Client: The target is the carrier domain of aldehyde reductase lnaA from Aspergillus flavus: DNEDSTRGKLANLWASILGVPVPASNDNADFFLLGATSMQASLLISRIQKTFNVQVSLLTLYDNSSLIRLAGILEERI

The starting nanobody is: QVQLQESGGGLVQAGGSLRLSCAASGRTSGIFYMGWFRQAPGTEREFVAAIKWSDGTTYYADSVKGRFTISIDKAKNTVYLQMNSLKPEDTAVYYCAALVFINIFQLEKYWGQGTQVTVSS

Predicted structure:
């Protein structure tokens, strides 16, 4: 996947926050299954605001925790 | 606050099947995910499968897709791993894991003690 796409940019944010590689094409990528803490979830929300100018609540993140689903939420709100 | 107890491990021949169970007890009302990891000697613990408690969405490692099936019984707070077409490389200690909300701002991870699965050629 293109690193300039919403999904690619989001995967890069996840990798930066979690300290592990996050392939944008991985259908099984889920923020919490990759080991995110609650603190890292809050940080992700802040980074999403800065990168995409989109506000995401913790509840929205919990309900849409996969890379594919969260990228879809972001694309709706950009 | 959450205890996880695995069962169902053992010795099986290649091509065979096993079913693992993991019962959660204690404060179980906040379960977010339950799942399975495994660790062979000299390796890091690796993801096997998980299920999102609220909607039943399942996730599998590529190495087990099509062979393993994760399922739940919410009434018993129990997750299962049906392991079919077992291979020697599936040999590992299998750990049950749970991610549990303490409150809407805090998640905690719990591990079971592990159950040995040995697949002989």
């Amino acid at each position: 996947d293109n690193e300039d796409s919403t999904r690619g940019k989001l995967a890069n944010l996840w990798a930066s926050i979690l300290g592990v590689p996050v392939p944008a094409s991985n259908d099984n990528a889920d923020f919490f299954l990759l080991g995110a803490t609650s603190m890292q979830a809050s940080l992700l929300i802040s980074r999403i605001q800065k990168t995409f100018n989109v506000q995401v609540s913790l509840l929205t993140l919990y309900d849409n925790s996969s890379l594919i689903r969260l990228a879809g939420i972001l694309e709706e709100r950009i | 606050q959450v205890q996880l107890q695995e069962s169902g491990g053992g010795l099986v021949q290649a091509g065979g099947s096993l079913r693992l169970s993991c019962a959660a007890s204690g404060r179980t009302s906040g379960i977010f995910y339950m799942g399975w990891f495994r660790q062979a000697p000299g390796t890091e613990r690796e993801f096997v499968a998980a299920i999102k408690w609220s909607d039943g969405t399942t996730y599998y490692a590529d190495s087990v897709k099509g062979r393993f099936t994760i399922s739940i019984d919410k009434a018993k707070n129990t997750v299962y791993l049906q392991m079919n077409s077992l291979k020697p490389e599936d040999t590992a200690v299998y750990y049950c894991a749970a991610l549990v909300f303490i409150n809407i701002f805090q998640l905690e991870k719990y591990w079971g003690q592990g159950t040995q699965v040995t697949v002989s050629s």

Consultant: All structures and binding outcomes discussed here are computational predictions, not measurements.

Client: Numbering each chain sequentially, what does the nanobody mutant K52S/F101W do?

Consultant: K52 in CDR2 hydrogen-bonds to the backbone of target Y62 and D63, while F101 in CDR3 rests against that same tyrosine. The pair is computed to be strongly unfavorable, with no reliable binding pose. Serine may be too short or tryptophan too bulky, but their effects cannot be separated.

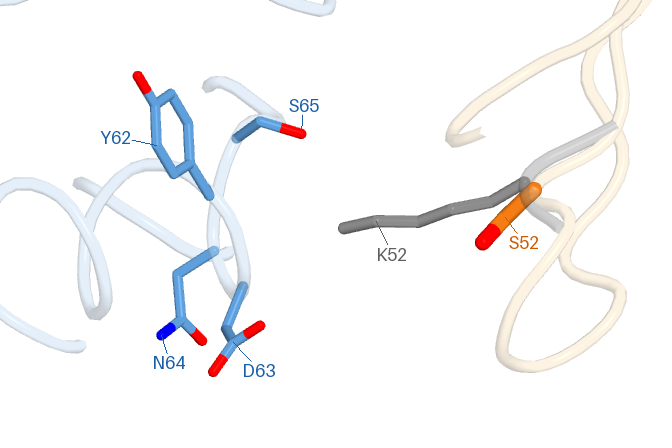
K52S laid onto the earlier pose near target Y62 and D63, with the old side chain gray, the new one orange and target residues blue. Each close-up shows one of several predicted models, with close polar atoms joined by dashes; the description keeps to bonds found in a majority of the models.

Client: What about F32W/F101G?

Consultant: Binder F32 in CDR1 lies against target F32 and Y62, sharing the latter with binder F101. This mutant is also computed to be highly unfavorable and cannot be placed with confidence. Enlarging one ring while deleting the other plausibly disrupts an aromatic cluster.

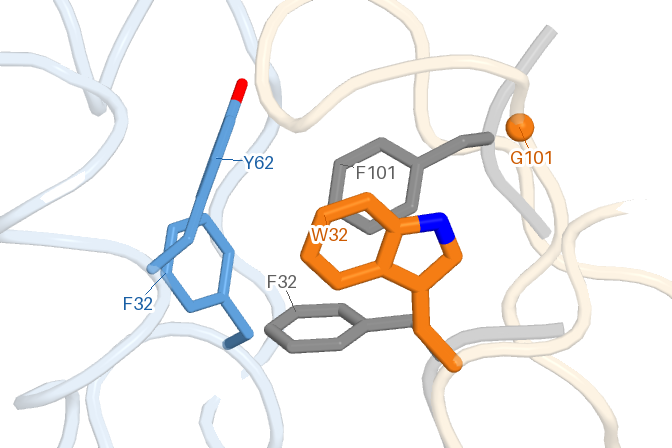
F32W/F101G laid onto the earlier pose beside target F32 and Y62.

Client: And D55S/Y59H, both in CDR2?

Consultant: D55 grazes target R69, and Y59 leans on target L33. The computed effect is neutral, so the starting sequence remains the working design. S55 has no stable contact, while H59 meets target D30 and L33 and hydrogen-bonds to the N28 backbone. Histidine may be an adequate substitute ring.

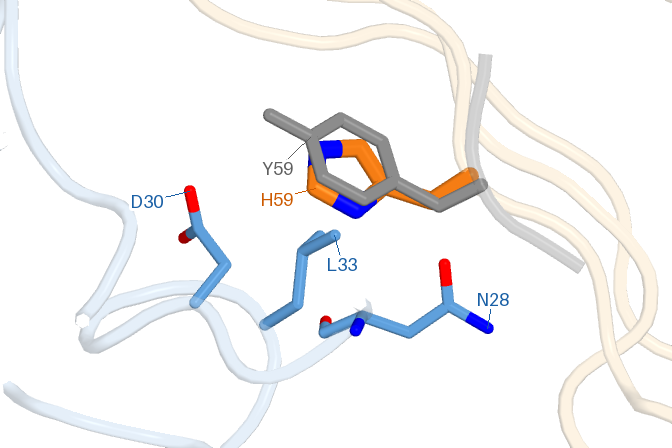
Y59H with target N28, D30 and L33.

Client: How does L99T/F105S fare?

Consultant: In CDR3, L99 contacts target F32, while F105 covers target L58 and uses its backbone to hydrogen-bond with target S38. Together the changes are computed to be very unfavorable, and no dependable pose emerges. Both introduce smaller, polar side chains, probably removing hydrophobic surface that the loop needs.

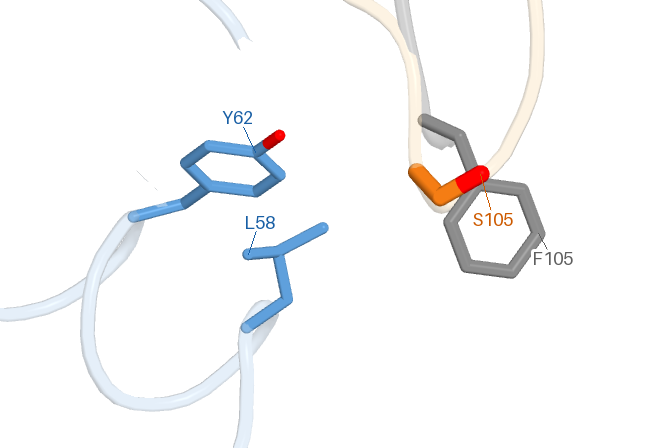
F105S with target L58 and Y62.

Client: What happens with Y33L/Q106N?

Consultant: Y33 in CDR1 hydrogen-bonds to target D30 and S65 and sits against target L33. Q106 in CDR3 only brushes target S38. The mutant is computed to be unfavorable, and its placement is uncertain. Losing the well-connected ring seems the likelier cause, though neither change is isolated.

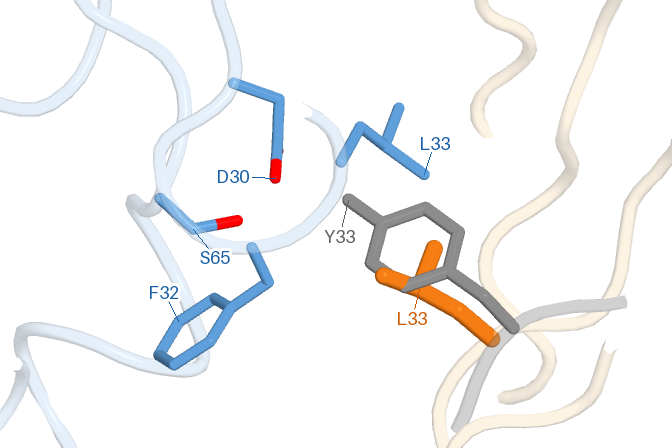
Y33L with target D30, F32, L33 and S65.

Client: And F32L/Y59M?

Consultant: Binder F32 touches target F32 and Y62, and binder Y59 touches target L33. Replacing both is computed to be unfavorable, leaving no trustworthy pose. Leucine and methionine are still hydrophobic, which suggests that a flat ring matters in at least one of these places.

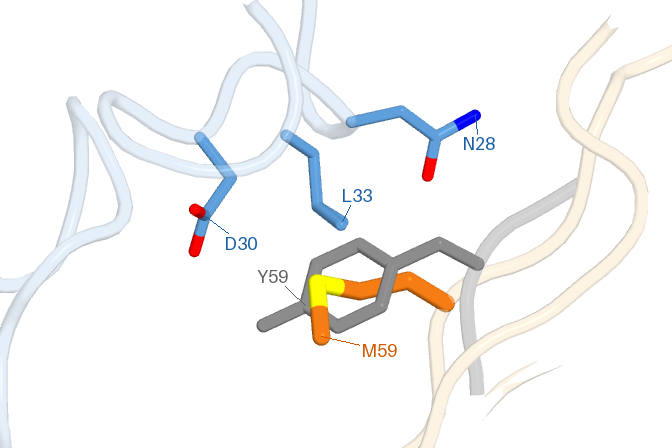
Y59M with target N28, D30 and L33.

Client: What does T57E/K109R do?

Consultant: T57 in CDR2 has no lasting target contact, and K109 in CDR3 just reaches target G35. This pair is computed to be favorable and becomes the working design. E57 forms a salt bridge with target R69. R109 lies against target G35 and hydrogen-bonds to the backbone of target F32, G35 and A36. Binder F47, in the framework, also gains contact with target L33, and binder Y59 with target S66.

Either change could contribute: glutamate complements a positive charge, while arginine's broad guanidinium group can reach several backbone carbonyls at once.

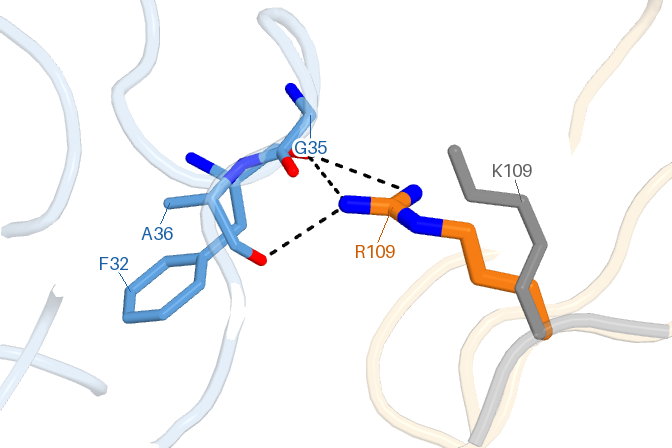
K109R with target F32, G35 and A36.

Client: From there, what about E57A/R109Y?

Consultant: These replace the side chains making that salt bridge and those backbone bonds. The result is computed to be unfavorable. A57 makes no steady contact, Y109 merely skims target F32 and L33, and the added contacts of binder F47 and Y59 disappear. This supports a role for the polar interactions without showing which matters more. E57 and R109 stay.

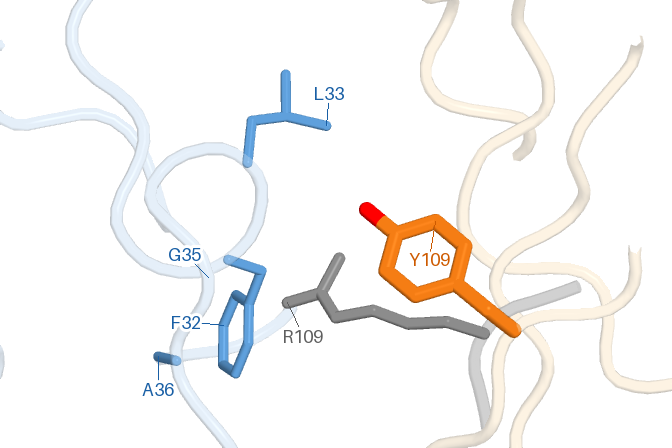
R109Y with target F32, L33, G35 and A36.

Client: How about Y33F alone?

Consultant: In the working design, Y33 rests on target D30 and L33 and hydrogen-bonds to D30 and S65. Removing its hydroxyl is computed to be favorable, and the change is carried forward. Binder F33 loses the hydrogen bonds but keeps the ring contacts. Perhaps those bonds do not repay the cost of stripping water from the hydroxyl, although the contacts alone do not explain the gain.

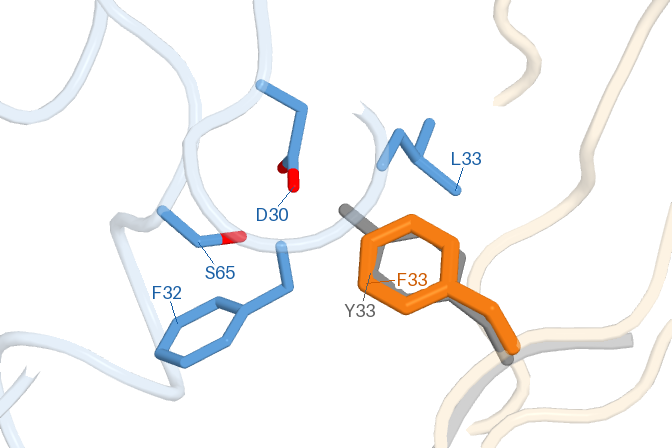
Y33F with target D30, F32, L33 and S65.

Client: What follows from F33M/I104Y?

Consultant: F33 contacts target D30 and L33, and the backbone of I104 in CDR3 hydrogen-bonds to target Y62. The combination is computed to be strongly unfavorable. M33 retains only target L33, and Y104 hardly meets Y62. Binder L107 gains contact with that tyrosine, but R109 loses its hold on target G35. Methionine may fill the ring's space poorly, or the bulky new tyrosine may shift CDR3.

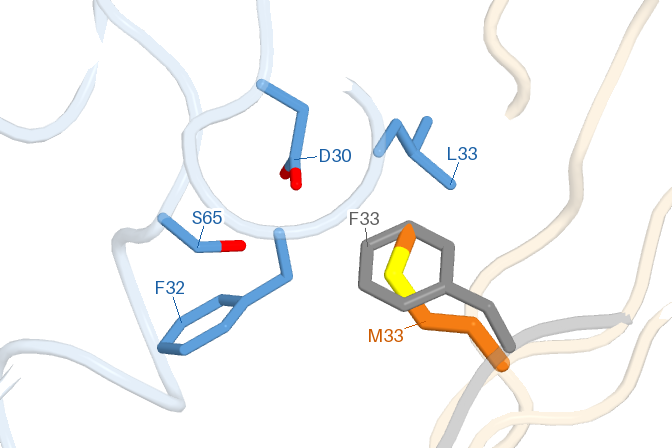
F33M with target D30, F32, L33 and S65.

Client: And Y59F?

Consultant: Binder Y59 now lies across target N28, D30 and L33. This change is computed to make little difference and is not kept. F59 preserves those contacts and adds target S66, to which binder E57 also gains a hydrogen bond. The hydroxyl appears dispensable, and the extra contacts bring no clear predicted benefit.

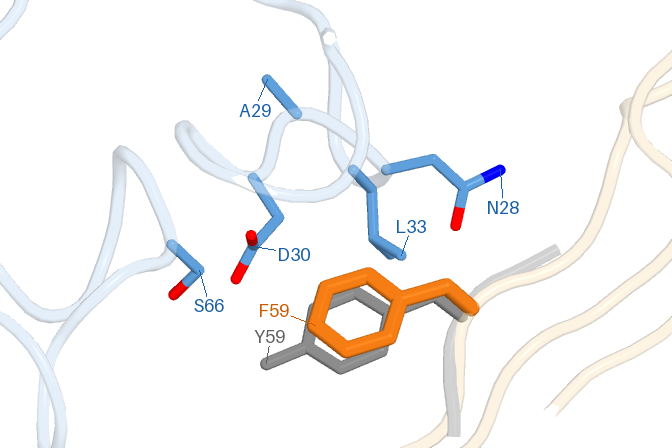
Y59F with target N28, D30, L33 and S66.

Client: What about A50Y/F101L?

Consultant: A50 in CDR2 touches target L33, and F101 touches target Y62. The mutant is computed to be neutral, leaving the working design as it is. Both new residues keep those partners. However, binder F47 loses target L33, L107 loses its hydrogen bond to target S38, and R109 its bond to target G35. Each change may be tolerated, or a gain from one may offset a loss from the other.

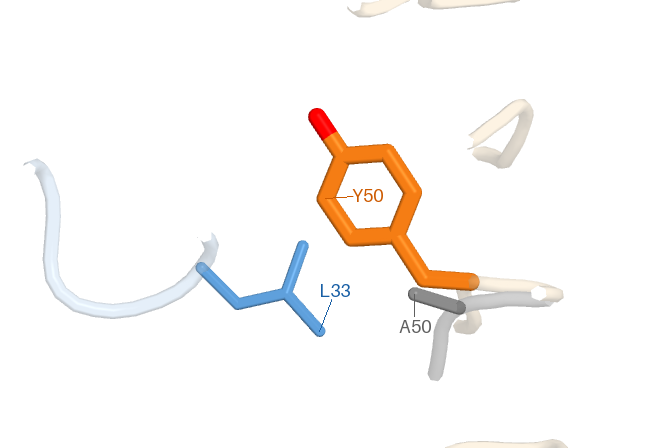
A50Y with target L33.

Client: How does Y59I compare?

Consultant: It replaces the ring spanning target N28, D30 and L33 with a branched aliphatic side chain. That is computed to be unfavorable. I59 touches the same residues, so its partners do not explain the drop. Since phenylalanine is tolerated, as is histidine in a paired change, this surface probably suits a flat ring.

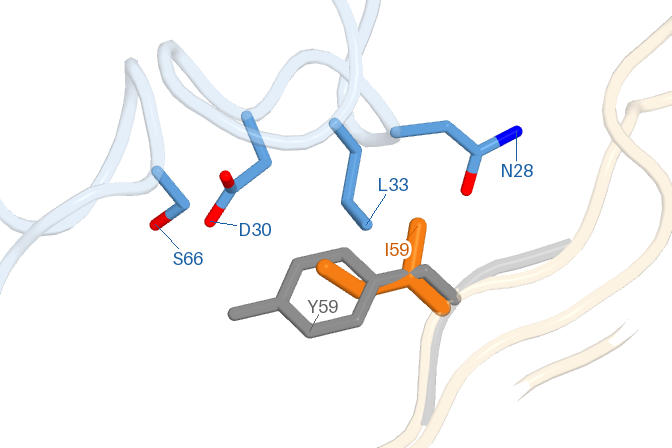
Y59I with target N28, D30, L33 and S66.

Client: And R109I?

Consultant: R109 hydrogen-bonds to the backbone of target F32, G35 and A36. Isoleucine here is computed to be unfavorable. It finds no stable contact, and binder L107 loses its backbone bond to target S38. With lysine and tyrosine also making only glancing contact, arginine's reach and multiple hydrogen-bond donors seem to matter.

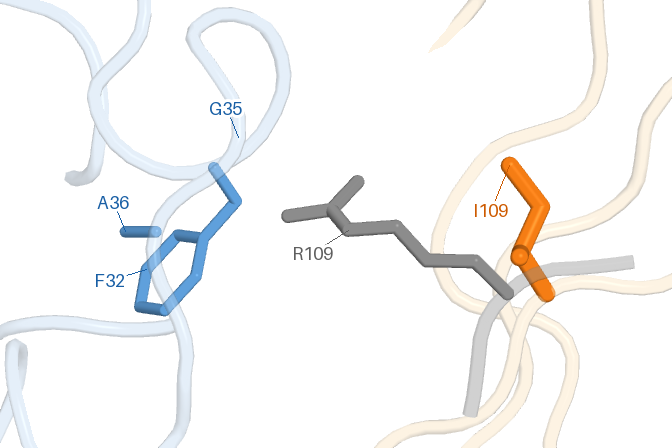
R109I with target F32, G35 and A36.

Client: What does Y59K/L107K give?

Consultant: Y59 covers target N28, D30 and L33. L107 in CDR3 sits against target F32, with its backbone bonded to target S38. The two lysines are computed to be highly unfavorable, and no convincing pose remains. Burying charge against hydrophobic residues is a likely cost, though either change could dominate.

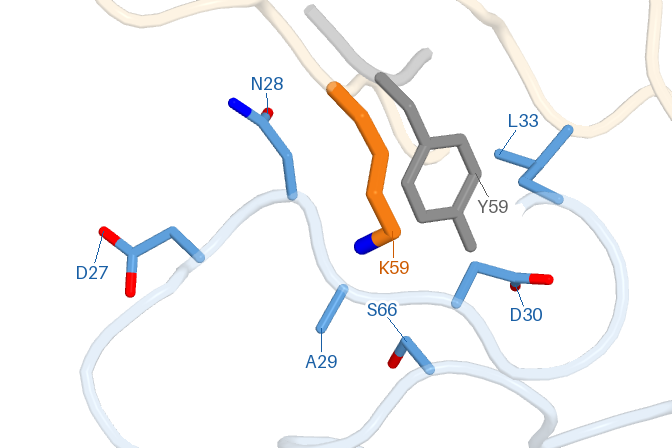
Y59K with target residues including N28, D30, L33 and S66.

Client: And T58L/Q106L?

Consultant: T58 in CDR2 has no consistent target contact, and Q106 lightly touches target S38. The pair is computed to be favorable and joins the working design. Binder L58 only grazes target N28, L106 still just brushes S38, and R109 loses its hydrogen bond to target G35. These contacts do not account for the gain; an effect on loop shape is one possibility.

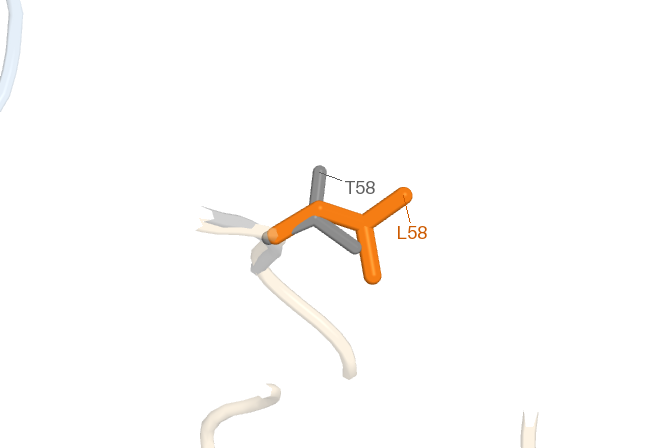
T58L, with no target residue close enough to be drawn.

Client: Which design is best overall?

Consultant: The one carrying Y33F/T57E/T58L/Q106L/K109R, which is computed to be far more favorable than the start and has a confidently predicted interface: QVQLQESGGGLVQAGGSLRLSCAASGRTSGIFFMGWFRQAPGTEREFVAAIKWSDGELYYADSVKGRFTISIDKAKNTVYLQMNSLKPEDTAVYYCAALVFINIFLLERYWGQGTQVTVSS

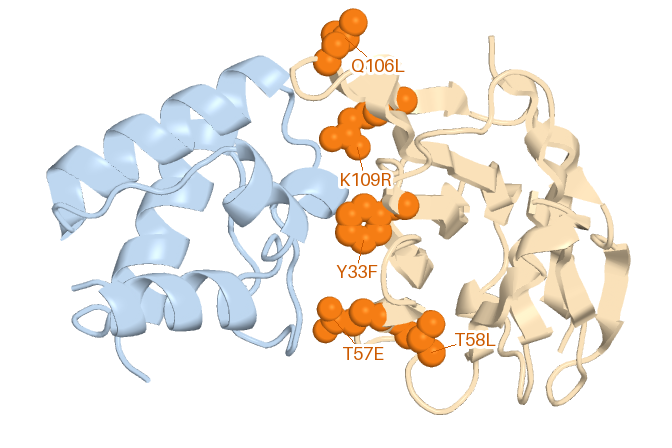
The whole final complex, with the target pale blue, the binder pale orange and side chains that differ from the start as orange spheres.

Client: What does this target want from a binder?

Consultant: The predictions favor hydrophobic cover over target F32, L33 and Y62. Binder F32, L99 and L107 meet target F32; binder F33, F47, A50 and Y59 surround target L33; and binder F32 and F101 meet target Y62. Binder I104 and F105 extend that cover to target L59 and L58. Phenylalanine is preferred to tyrosine at binder position 33, and either ring suits position 59.

Around this core, they favor binder E57 opposite target R69 and binder R109 against the target backbone near G35. Binder K52 bonds to the backbone of target Y62 and D63, and the CDR3 backbone to target S38 and Y62. Leucines at binder positions 58 and 106 are favored as a pair, for unclear reasons.

The predictions argue most directly against isoleucine at binder positions 59 and 109. Paired changes also suggest avoiding small polar or charged residues in the hydrophobic core, glycine at binder position 101, a shortened K52, and loss of the rings at binder positions 32 and 33.